Researcher: The target is a nicotinamidase-related amidase from Oceanotoga.

Target sequence: MTKKALIIVDMLKDFCDENGKAYHESYKKIIPNINEIIKSARKNNCLIIFIRHSYRENKFDKSLINFEPICVQNTGGDEIVEDLDFNFKSDYTVFKRRYSAFFSTDLDLILRENNIKELLITGVKTNNCIRATVHDAYYLDYTPYVIEDCVSSKDQLSHEINLKDIDKYFGHVINKEKALEFLERGEI

Starting binder: MPGPTRSSTKAEIIAYYFHLARQHYGLSDPAGDLTPEEAAELAAPDGDDDPEYRELRRRLLFR

The predicted pose of the binder on its target:
Amino acid sequence: MTKKALIIVDMLKDFCDENGKAYHESYKKIIPNINEIIKSARKNNCLIIFIRHSYRENKFDKSLINFEPICVQNTGGDEIVEDLDFNFKSDYTVFKRRYSAFFSTDLDLILRENNIKELLITGVKTNNCIRATVHDAYYLDYTPYVIEDCVSSKDQLSHEINLKDIDKYFGHVINKEKALEFLERGEI
Amino acid sequence: MPGPTRSSTKAEIIAYYFHLARQHYGLSDPAGDLTPEEAAELAAPDGDDDPEYRELRRRLLFR
């Protein structure tokens, strides 16, 4: 049985807390499903990696010319939402400041040194950081599995289109029940 | 201009990063920084995902 990684993208206070600067209720609503996957991942020796989009508090960032500055250090917005089952002692944290969790991060190094090929992908936003992360995972020769019950976008049409394209071209889209089965049995 | 804190509003954070971007491009005229009214406009929720919002932001930065 090959070891898997659970990747939890940008489940941060600015997206998921009601007072967050980019809050949408659909982001908060997936938290219970993600916690269910985390619990199974811990039972089944799955590597757990939290991805934190995090802009530096005192530095220019070219991305911020086009987009509003959320998930900024020292504001609390880039912190993992407290309702998630994050274990600071055992879980990995990876910081990024572009869409893909792989771009200019050590995610690829962590995965390779742990001999991981299969990725369970959760978090926000389906049409943005999730899509970009899946794209890079595909190019880097990982097998990405997006858990459809564990990803969200405030734009439902874009969410559906991106899941369709992911499932067709870049990896797999599975539901929560299949993901739990995959973690327990090692195969789909 | 002081950096963001936990109590910073969205408009304040936008104004702060706008100022940093102006410094990066060597745009030193204080008249080019966002007014409170401009920062509040850019902080409006409905403008977040609009391509015209991104174009407005760019025009204000380089005015």

Modeller: All structures and outcomes here come from comparing computed predictions, not from measurements.

Researcher: Would you keep or drop a binder variant with arginine in place of Ile13, glutamate in place of Asp48 and tyrosine in place of Arg57?

Modeller: Either way; predicted binding stays about the same, so the starting design remains the template, our best so far. The pose shifts. In the binder's first helix, Ile13 lies against the target's Lys21 and Pro69, whereas arginine puts a positive charge near that lysine. Loop residue 48 leaves the like-charged target Glu68 and forms salt bridges with target Lys125 and Lys154. Tyr57, in the third helix, meets target Ile65, but binder Arg6 loses its salt bridge to target Glu79. Gains and losses may cancel.

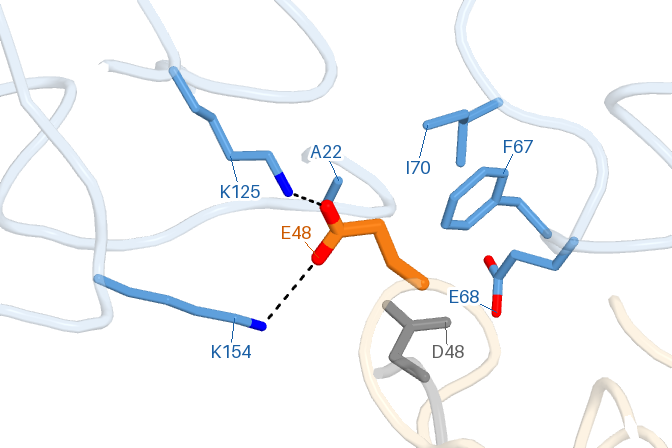
Glutamate in place of Asp48 near target Glu68, Lys125 and Lys154, with the old side chain gray, the new one orange and target residues blue. Each close-up shows one of several predicted models, with close polar atoms joined by dashes; a bond that most other predictions lack is treated as absent in the text.

Researcher: Do glycine in place of Pro4, glutamate in place of Arg57 and aspartate in place of Leu61 reduce binding?

Modeller: Yes, predicted binding falls sharply, with no reliable placement of the binder. In the template, Pro4 in the opening loop rests on target Val72, Leu61 in the third helix covers target Ile65, and Arg57 only grazes the target. Glycine adds flexibility and aspartate puts charge against a greasy surface; either could contribute.

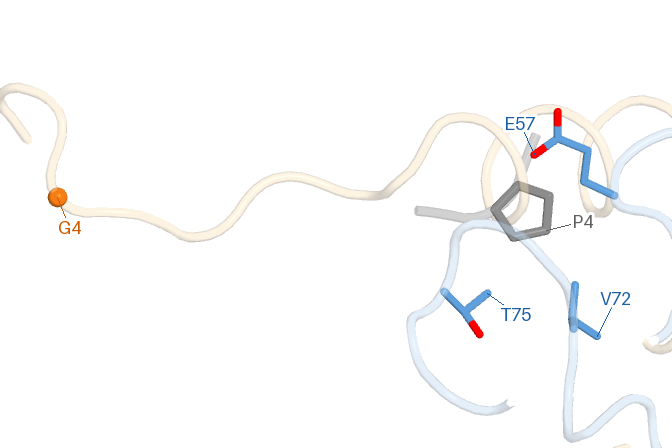
Glycine in place of Pro4, overlaid on the template's pose near target Glu57, Val72 and Thr75.

Researcher: Should I prioritize tyrosine in place of Pro4, leucine in place of Tyr17 and phenylalanine in place of Leu20?

Modeller: No; predicted binding is far weaker and the pose uncertain. The binder's Tyr17, in the first helix, sits among target Glu57, Leu64, Pro69 and Val72, and its Leu20 lies along target Asn58 and Lys59. Leucine may underfill the ring's site, though the mutations aren't separated.

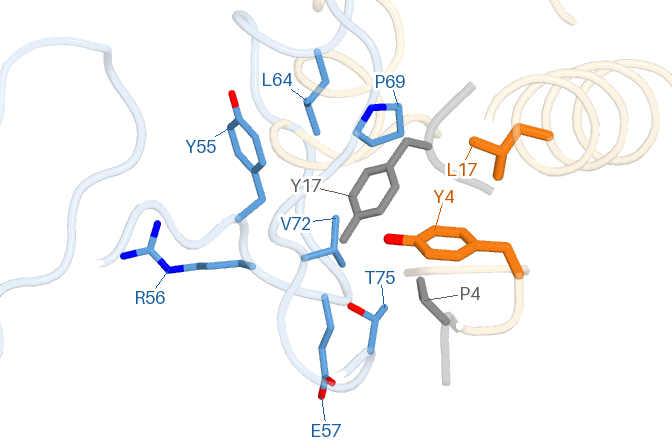
Leucine in place of Tyr17 and tyrosine in place of Pro4, overlaid on the template's pose near target Glu57, Leu64, Pro69 and Val72.

Researcher: Does glutamate in place of Asp48, alone, tighten or loosen the modelled complex?

Modeller: It loosens it, and no dependable pose emerges. Glutamate keeps the negative charge that the template holds near target Glu68. The salt bridges it made earlier may depend on the accompanying mutations and shifted pose.

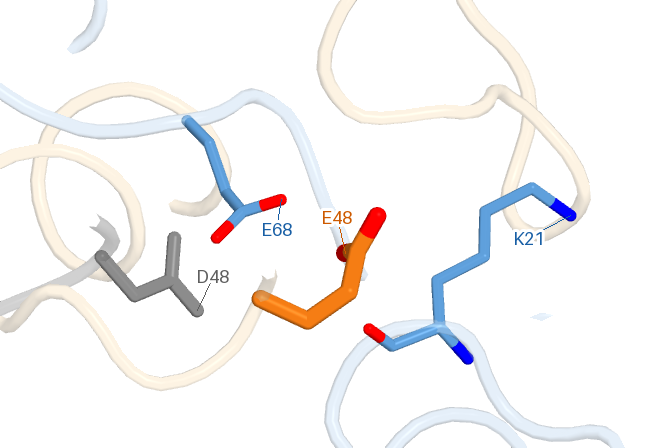
Glutamate in place of Asp48, overlaid on the template's pose near target Lys21 and Glu68.

Researcher: Would you keep or drop phenylalanine in place of Tyr16?

Modeller: Keep it; predicted binding improves, and this becomes the template. Tyr16, in the binder's first helix, hydrogen-bonds to target Asn58 and the backbone of target Glu57. Phenylalanine simply rests against that asparagine. Burying a hydroxyl means stripping away its water, so those bonds perhaps don't repay the cost.

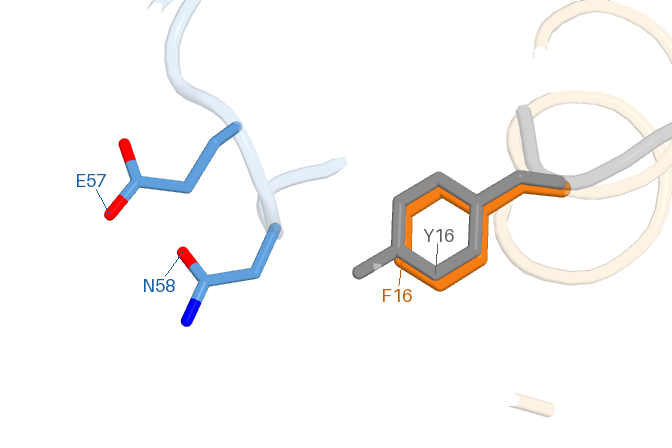
Phenylalanine in place of Tyr16, beside target Glu57 and Asn58.

Researcher: Does glutamine in place of Ile13 reduce binding?

Modeller: Yes, the prediction is weaker, with an uncertain pose. Isoleucine offers a nonpolar surface to target Lys21 and Pro69. A polar amide may not compensate for its loss in this template.

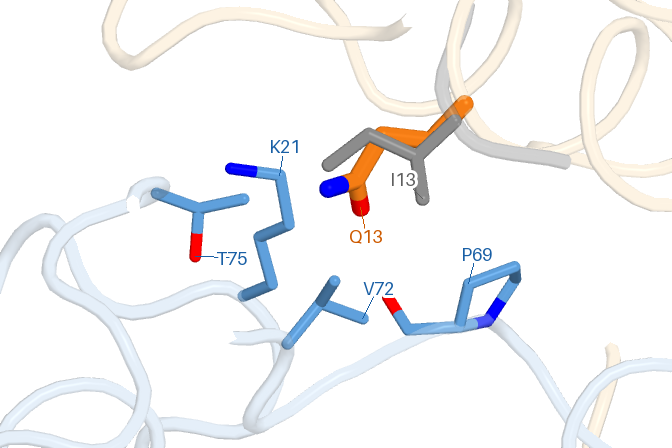
Glutamine in place of Ile13, near target Lys21 and Pro69.

Researcher: Should I prioritize histidine in place of Pro4, threonine in place of Arg6 and phenylalanine in place of Ile14?

Modeller: No; expected binding drops steeply, and the binder can't be placed with confidence. Its Arg6, in the opening loop, lies against target Thr75 and forms a salt bridge with target Glu79, which threonine cannot do. The other mutations alter nonpolar contacts, binder Pro4 with target Val72 and binder Ile14 with target Pro69, so the blame is unclear.

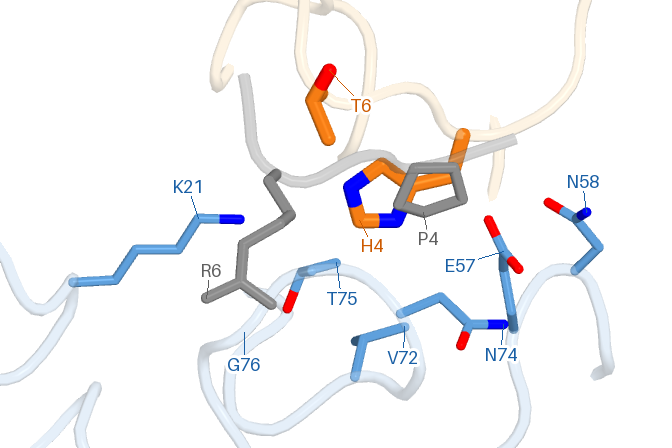
Histidine in place of Pro4 and threonine in place of Arg6, near target Val72, Asn74 and Thr75.

Researcher: Do arginine in place of Phe16, valine in place of Tyr25 and glutamine in place of Arg57 tighten or loosen the modelled complex?

Modeller: They loosen it greatly, leaving no trustworthy pose. The binder's first helix loses the ring against target Asn58 and the one spanning target Phe60 and Ile65. That seems a likelier cause than changing its marginal Arg57, but none is tested alone.

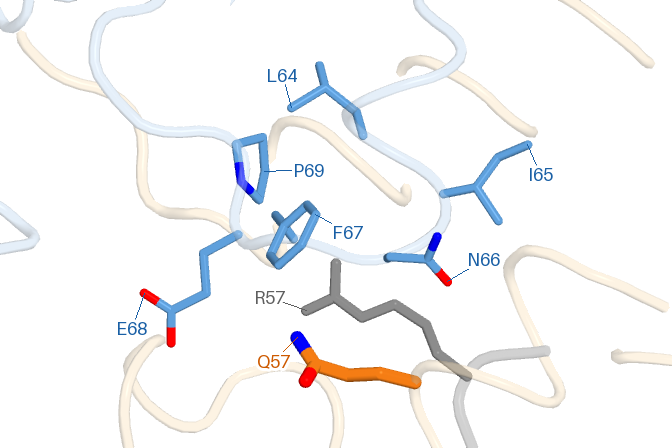
Glutamine in place of Arg57, overlaid on the template's pose along target Leu64 to Pro69.

Researcher: Keep or drop tyrosine in place of Ser8, glutamine in place of Thr9 and histidine in place of Arg54?

Modeller: Drop them; predicted binding suffers badly and the pose is unresolved. Binder loop residue Ser8 has a backbone hydrogen bond with target Lys21, which neighbouring Thr9 only brushes. The binder's Arg54, in the third helix, lies against target Asn66 and Phe67. Bulkier loop residues might crowd the lysine, or histidine might lack arginine's reach.

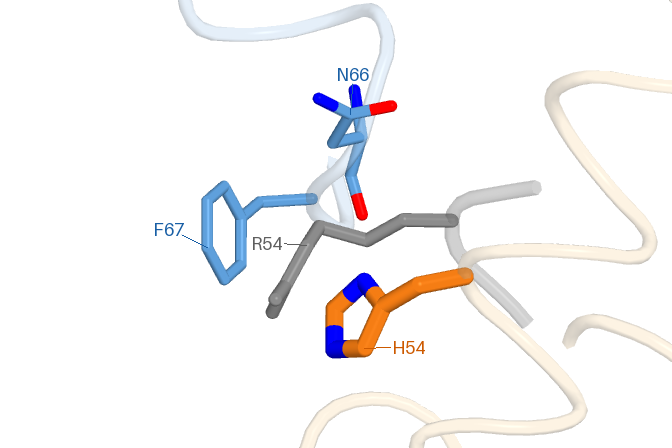
Histidine in place of Arg54, near target Asn66 and Phe67.

Researcher: Do glutamine in place of Ile13, phenylalanine in place of Tyr17 and isoleucine in place of Ala21 reduce binding?

Modeller: No, they increase predicted binding, and all enter the template. The binder's Gln13 hydrogen-bonds to target Lys21 and the backbone of target Pro69. Its Phe17 gives up hydrogen bonds to the target backbone but stays against target Leu64, Pro69 and Val72. Where alanine touched only target Phe60, binder Ile21 also reaches target Leu64 and Ile65, plausibly filling out a hydrophobic patch. Since glutamine alone is unfavorable, the gain appears to need one or both companions.

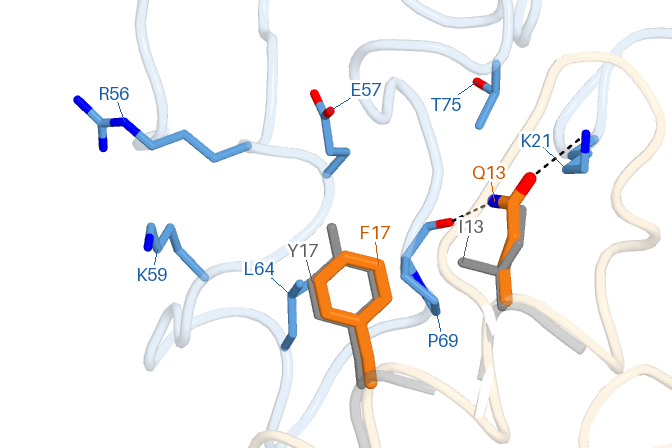
Phenylalanine in place of Tyr17 and glutamine in place of Ile13, near target Lys21, Leu64 and Pro69.

Researcher: Should I prioritize leucine in place of Gln13, histidine in place of Asp48 and tyrosine in place of Phe62?

Modeller: No; computed binding falls a long way, without a credible pose. Leucine cannot make glutamine's hydrogen bonds. Binder Asp48 now touches target Phe67 and bonds to the backbone of target Glu68, and Phe62, in the binder's third helix, meets target Ile65. Disturbing any of these could matter.

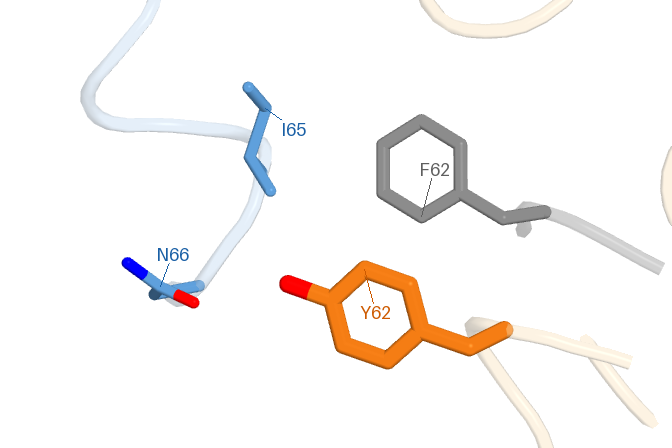
Tyrosine in place of Phe62, overlaid on the template's pose near target Ile65 and Asn66.

Researcher: Does proline in place of Gly3 tighten or loosen the modelled complex?

Modeller: It loosens it. Glycine has no stable target contact, and proline merely skims target Glu57. Next door, binder Pro4 loses its contacts with target Glu57, Val72 and Asn74, which binder Arg57 newly meeting target Asn66 doesn't offset. Consecutive prolines may stiffen the loop into a less suitable shape.

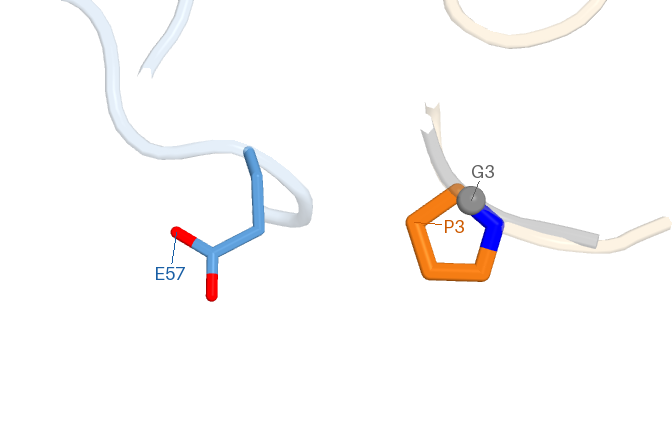
Proline in place of Gly3, near target Glu57.

Researcher: Keep or drop tryptophan in place of Tyr25, isoleucine in place of Leu61 and tryptophan in place of Phe62?

Modeller: Drop them; predicted binding is much poorer and the placement unreliable. All the original residues touch target Ile65. The replacements remain hydrophobic, so the trouble may be shape, with bulky rings and a differently branched side chain converging on one spot.

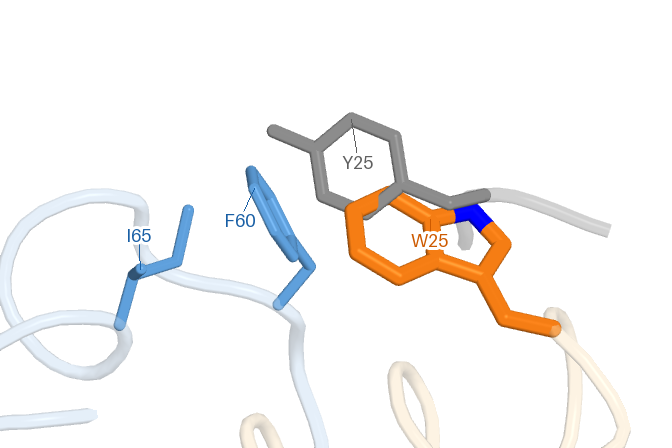
Tryptophan in place of Tyr25, overlaid on the template's pose near target Phe60 and Ile65.

Researcher: Do leucine in place of Ile21, serine in place of Asp48 and methionine in place of Phe62 reduce binding?

Modeller: Yes, greatly in the prediction, which settles on no pose. Leucine and methionine reshape the surface facing target Ile65, while serine shortens and neutralizes the side chain beside target Glu68. Removing that like charge doesn't rescue this combination.

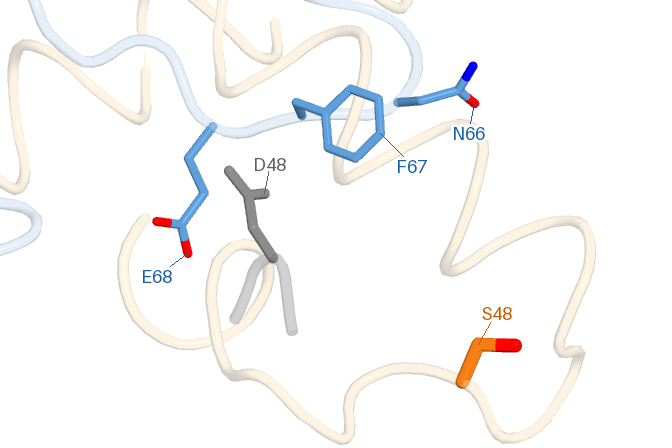
Serine in place of Asp48, overlaid on the template's pose near target Asn66, Phe67 and Glu68.

Researcher: Should I prioritize threonine in place of Ser28, tryptophan in place of Pro45 and alanine in place of Arg57?

Modeller: Yes; predicted binding rises greatly, making this the template. Direct contacts explain little. Binder loop residues Thr28 and Trp45 hardly engage the target, and Ala57 loses arginine's hydrogen bonds to the backbone of target Leu64 and Phe67. However, binder Asp46 now reaches target Lys154, and binder Gly47 gains a backbone hydrogen bond with target Glu68 as Asp48 loses its own. Removing the proline or the long arginine may let this acidic loop resettle.

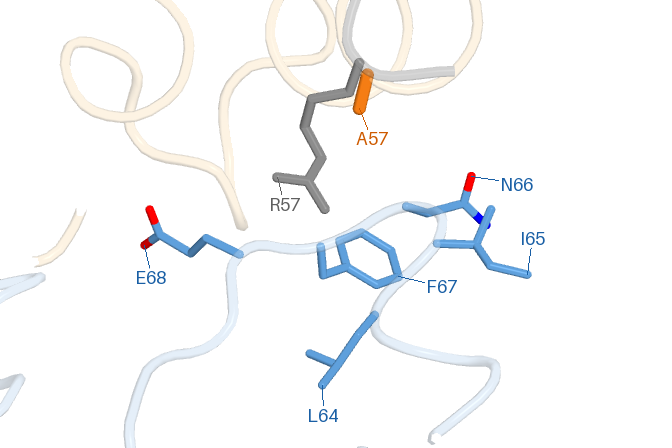
Alanine in place of Arg57, along target Leu64 to Glu68.

Researcher: Does asparagine in place of His24 tighten or loosen the modelled complex?

Modeller: It loosens it greatly. His24, in the binder's first helix, lies against target Phe60, while asparagine holds no lasting contact. Binder Asp46 and Asp49 also lose target Lys154 and Lys125, respectively, suggesting that the ring helps position the whole binder.

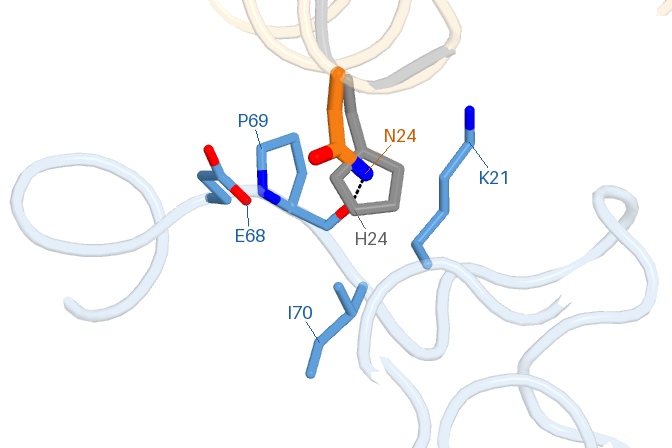
Asparagine in place of His24, with the template overlaid on the new pose near target Lys21, Glu68, Pro69 and Ile70.

Researcher: Which design is best overall?

Modeller: The one carrying Gln13, Phe16, Phe17, Ile21, Thr28, Trp45 and Ala57. It is predicted to bind far better than the start, with a confident interface.

Final binder: MPGPTRSSTKAEQIAFFFHLIRQHYGLTDPAGDLTPEEAAELAAWDGDDDPEYRELARRLLFR

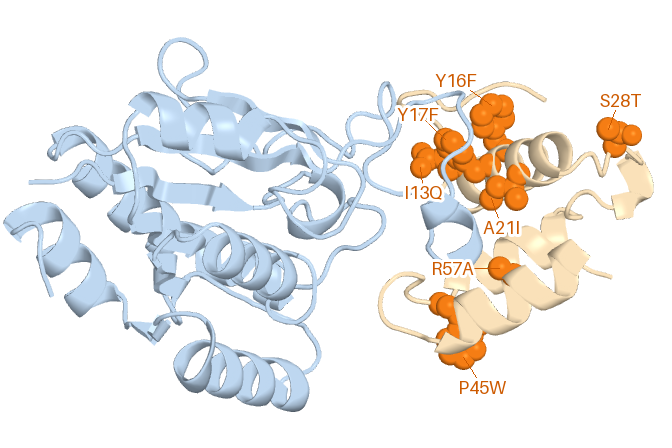
The final complex, with the target pale blue, the binder pale orange and side chains differing from the start as orange spheres.

Researcher: What does this target want from a binder?

Modeller: The predictions favor a largely nonpolar first helix against target Phe60, Leu64, Ile65 and Pro69, with phenylalanine at binder position 17, isoleucine at 14 and 21, and rings at 24 and 25. Binder Leu61 adds cover for target Ile65. The clearest single-mutation evidence supports phenylalanine over tyrosine at 16, histidine over asparagine at 24, and glycine over proline at 3.

Around that core, the favored design pairs opposite charges: binder Arg6 with target Glu79, binder Lys10 with target Glu68, and binder Asp46, Asp48 and Asp49 with target Lys125 and Lys154. Glutamine at binder position 13 and alanine at 57 are supported only in combination.

The predictions argue against lengthening binder Asp48 on its own. Less certainly, because those mutations come in groups, they also discourage replacing binder Pro4 or putting charge or tryptophan bulk against target Ile65.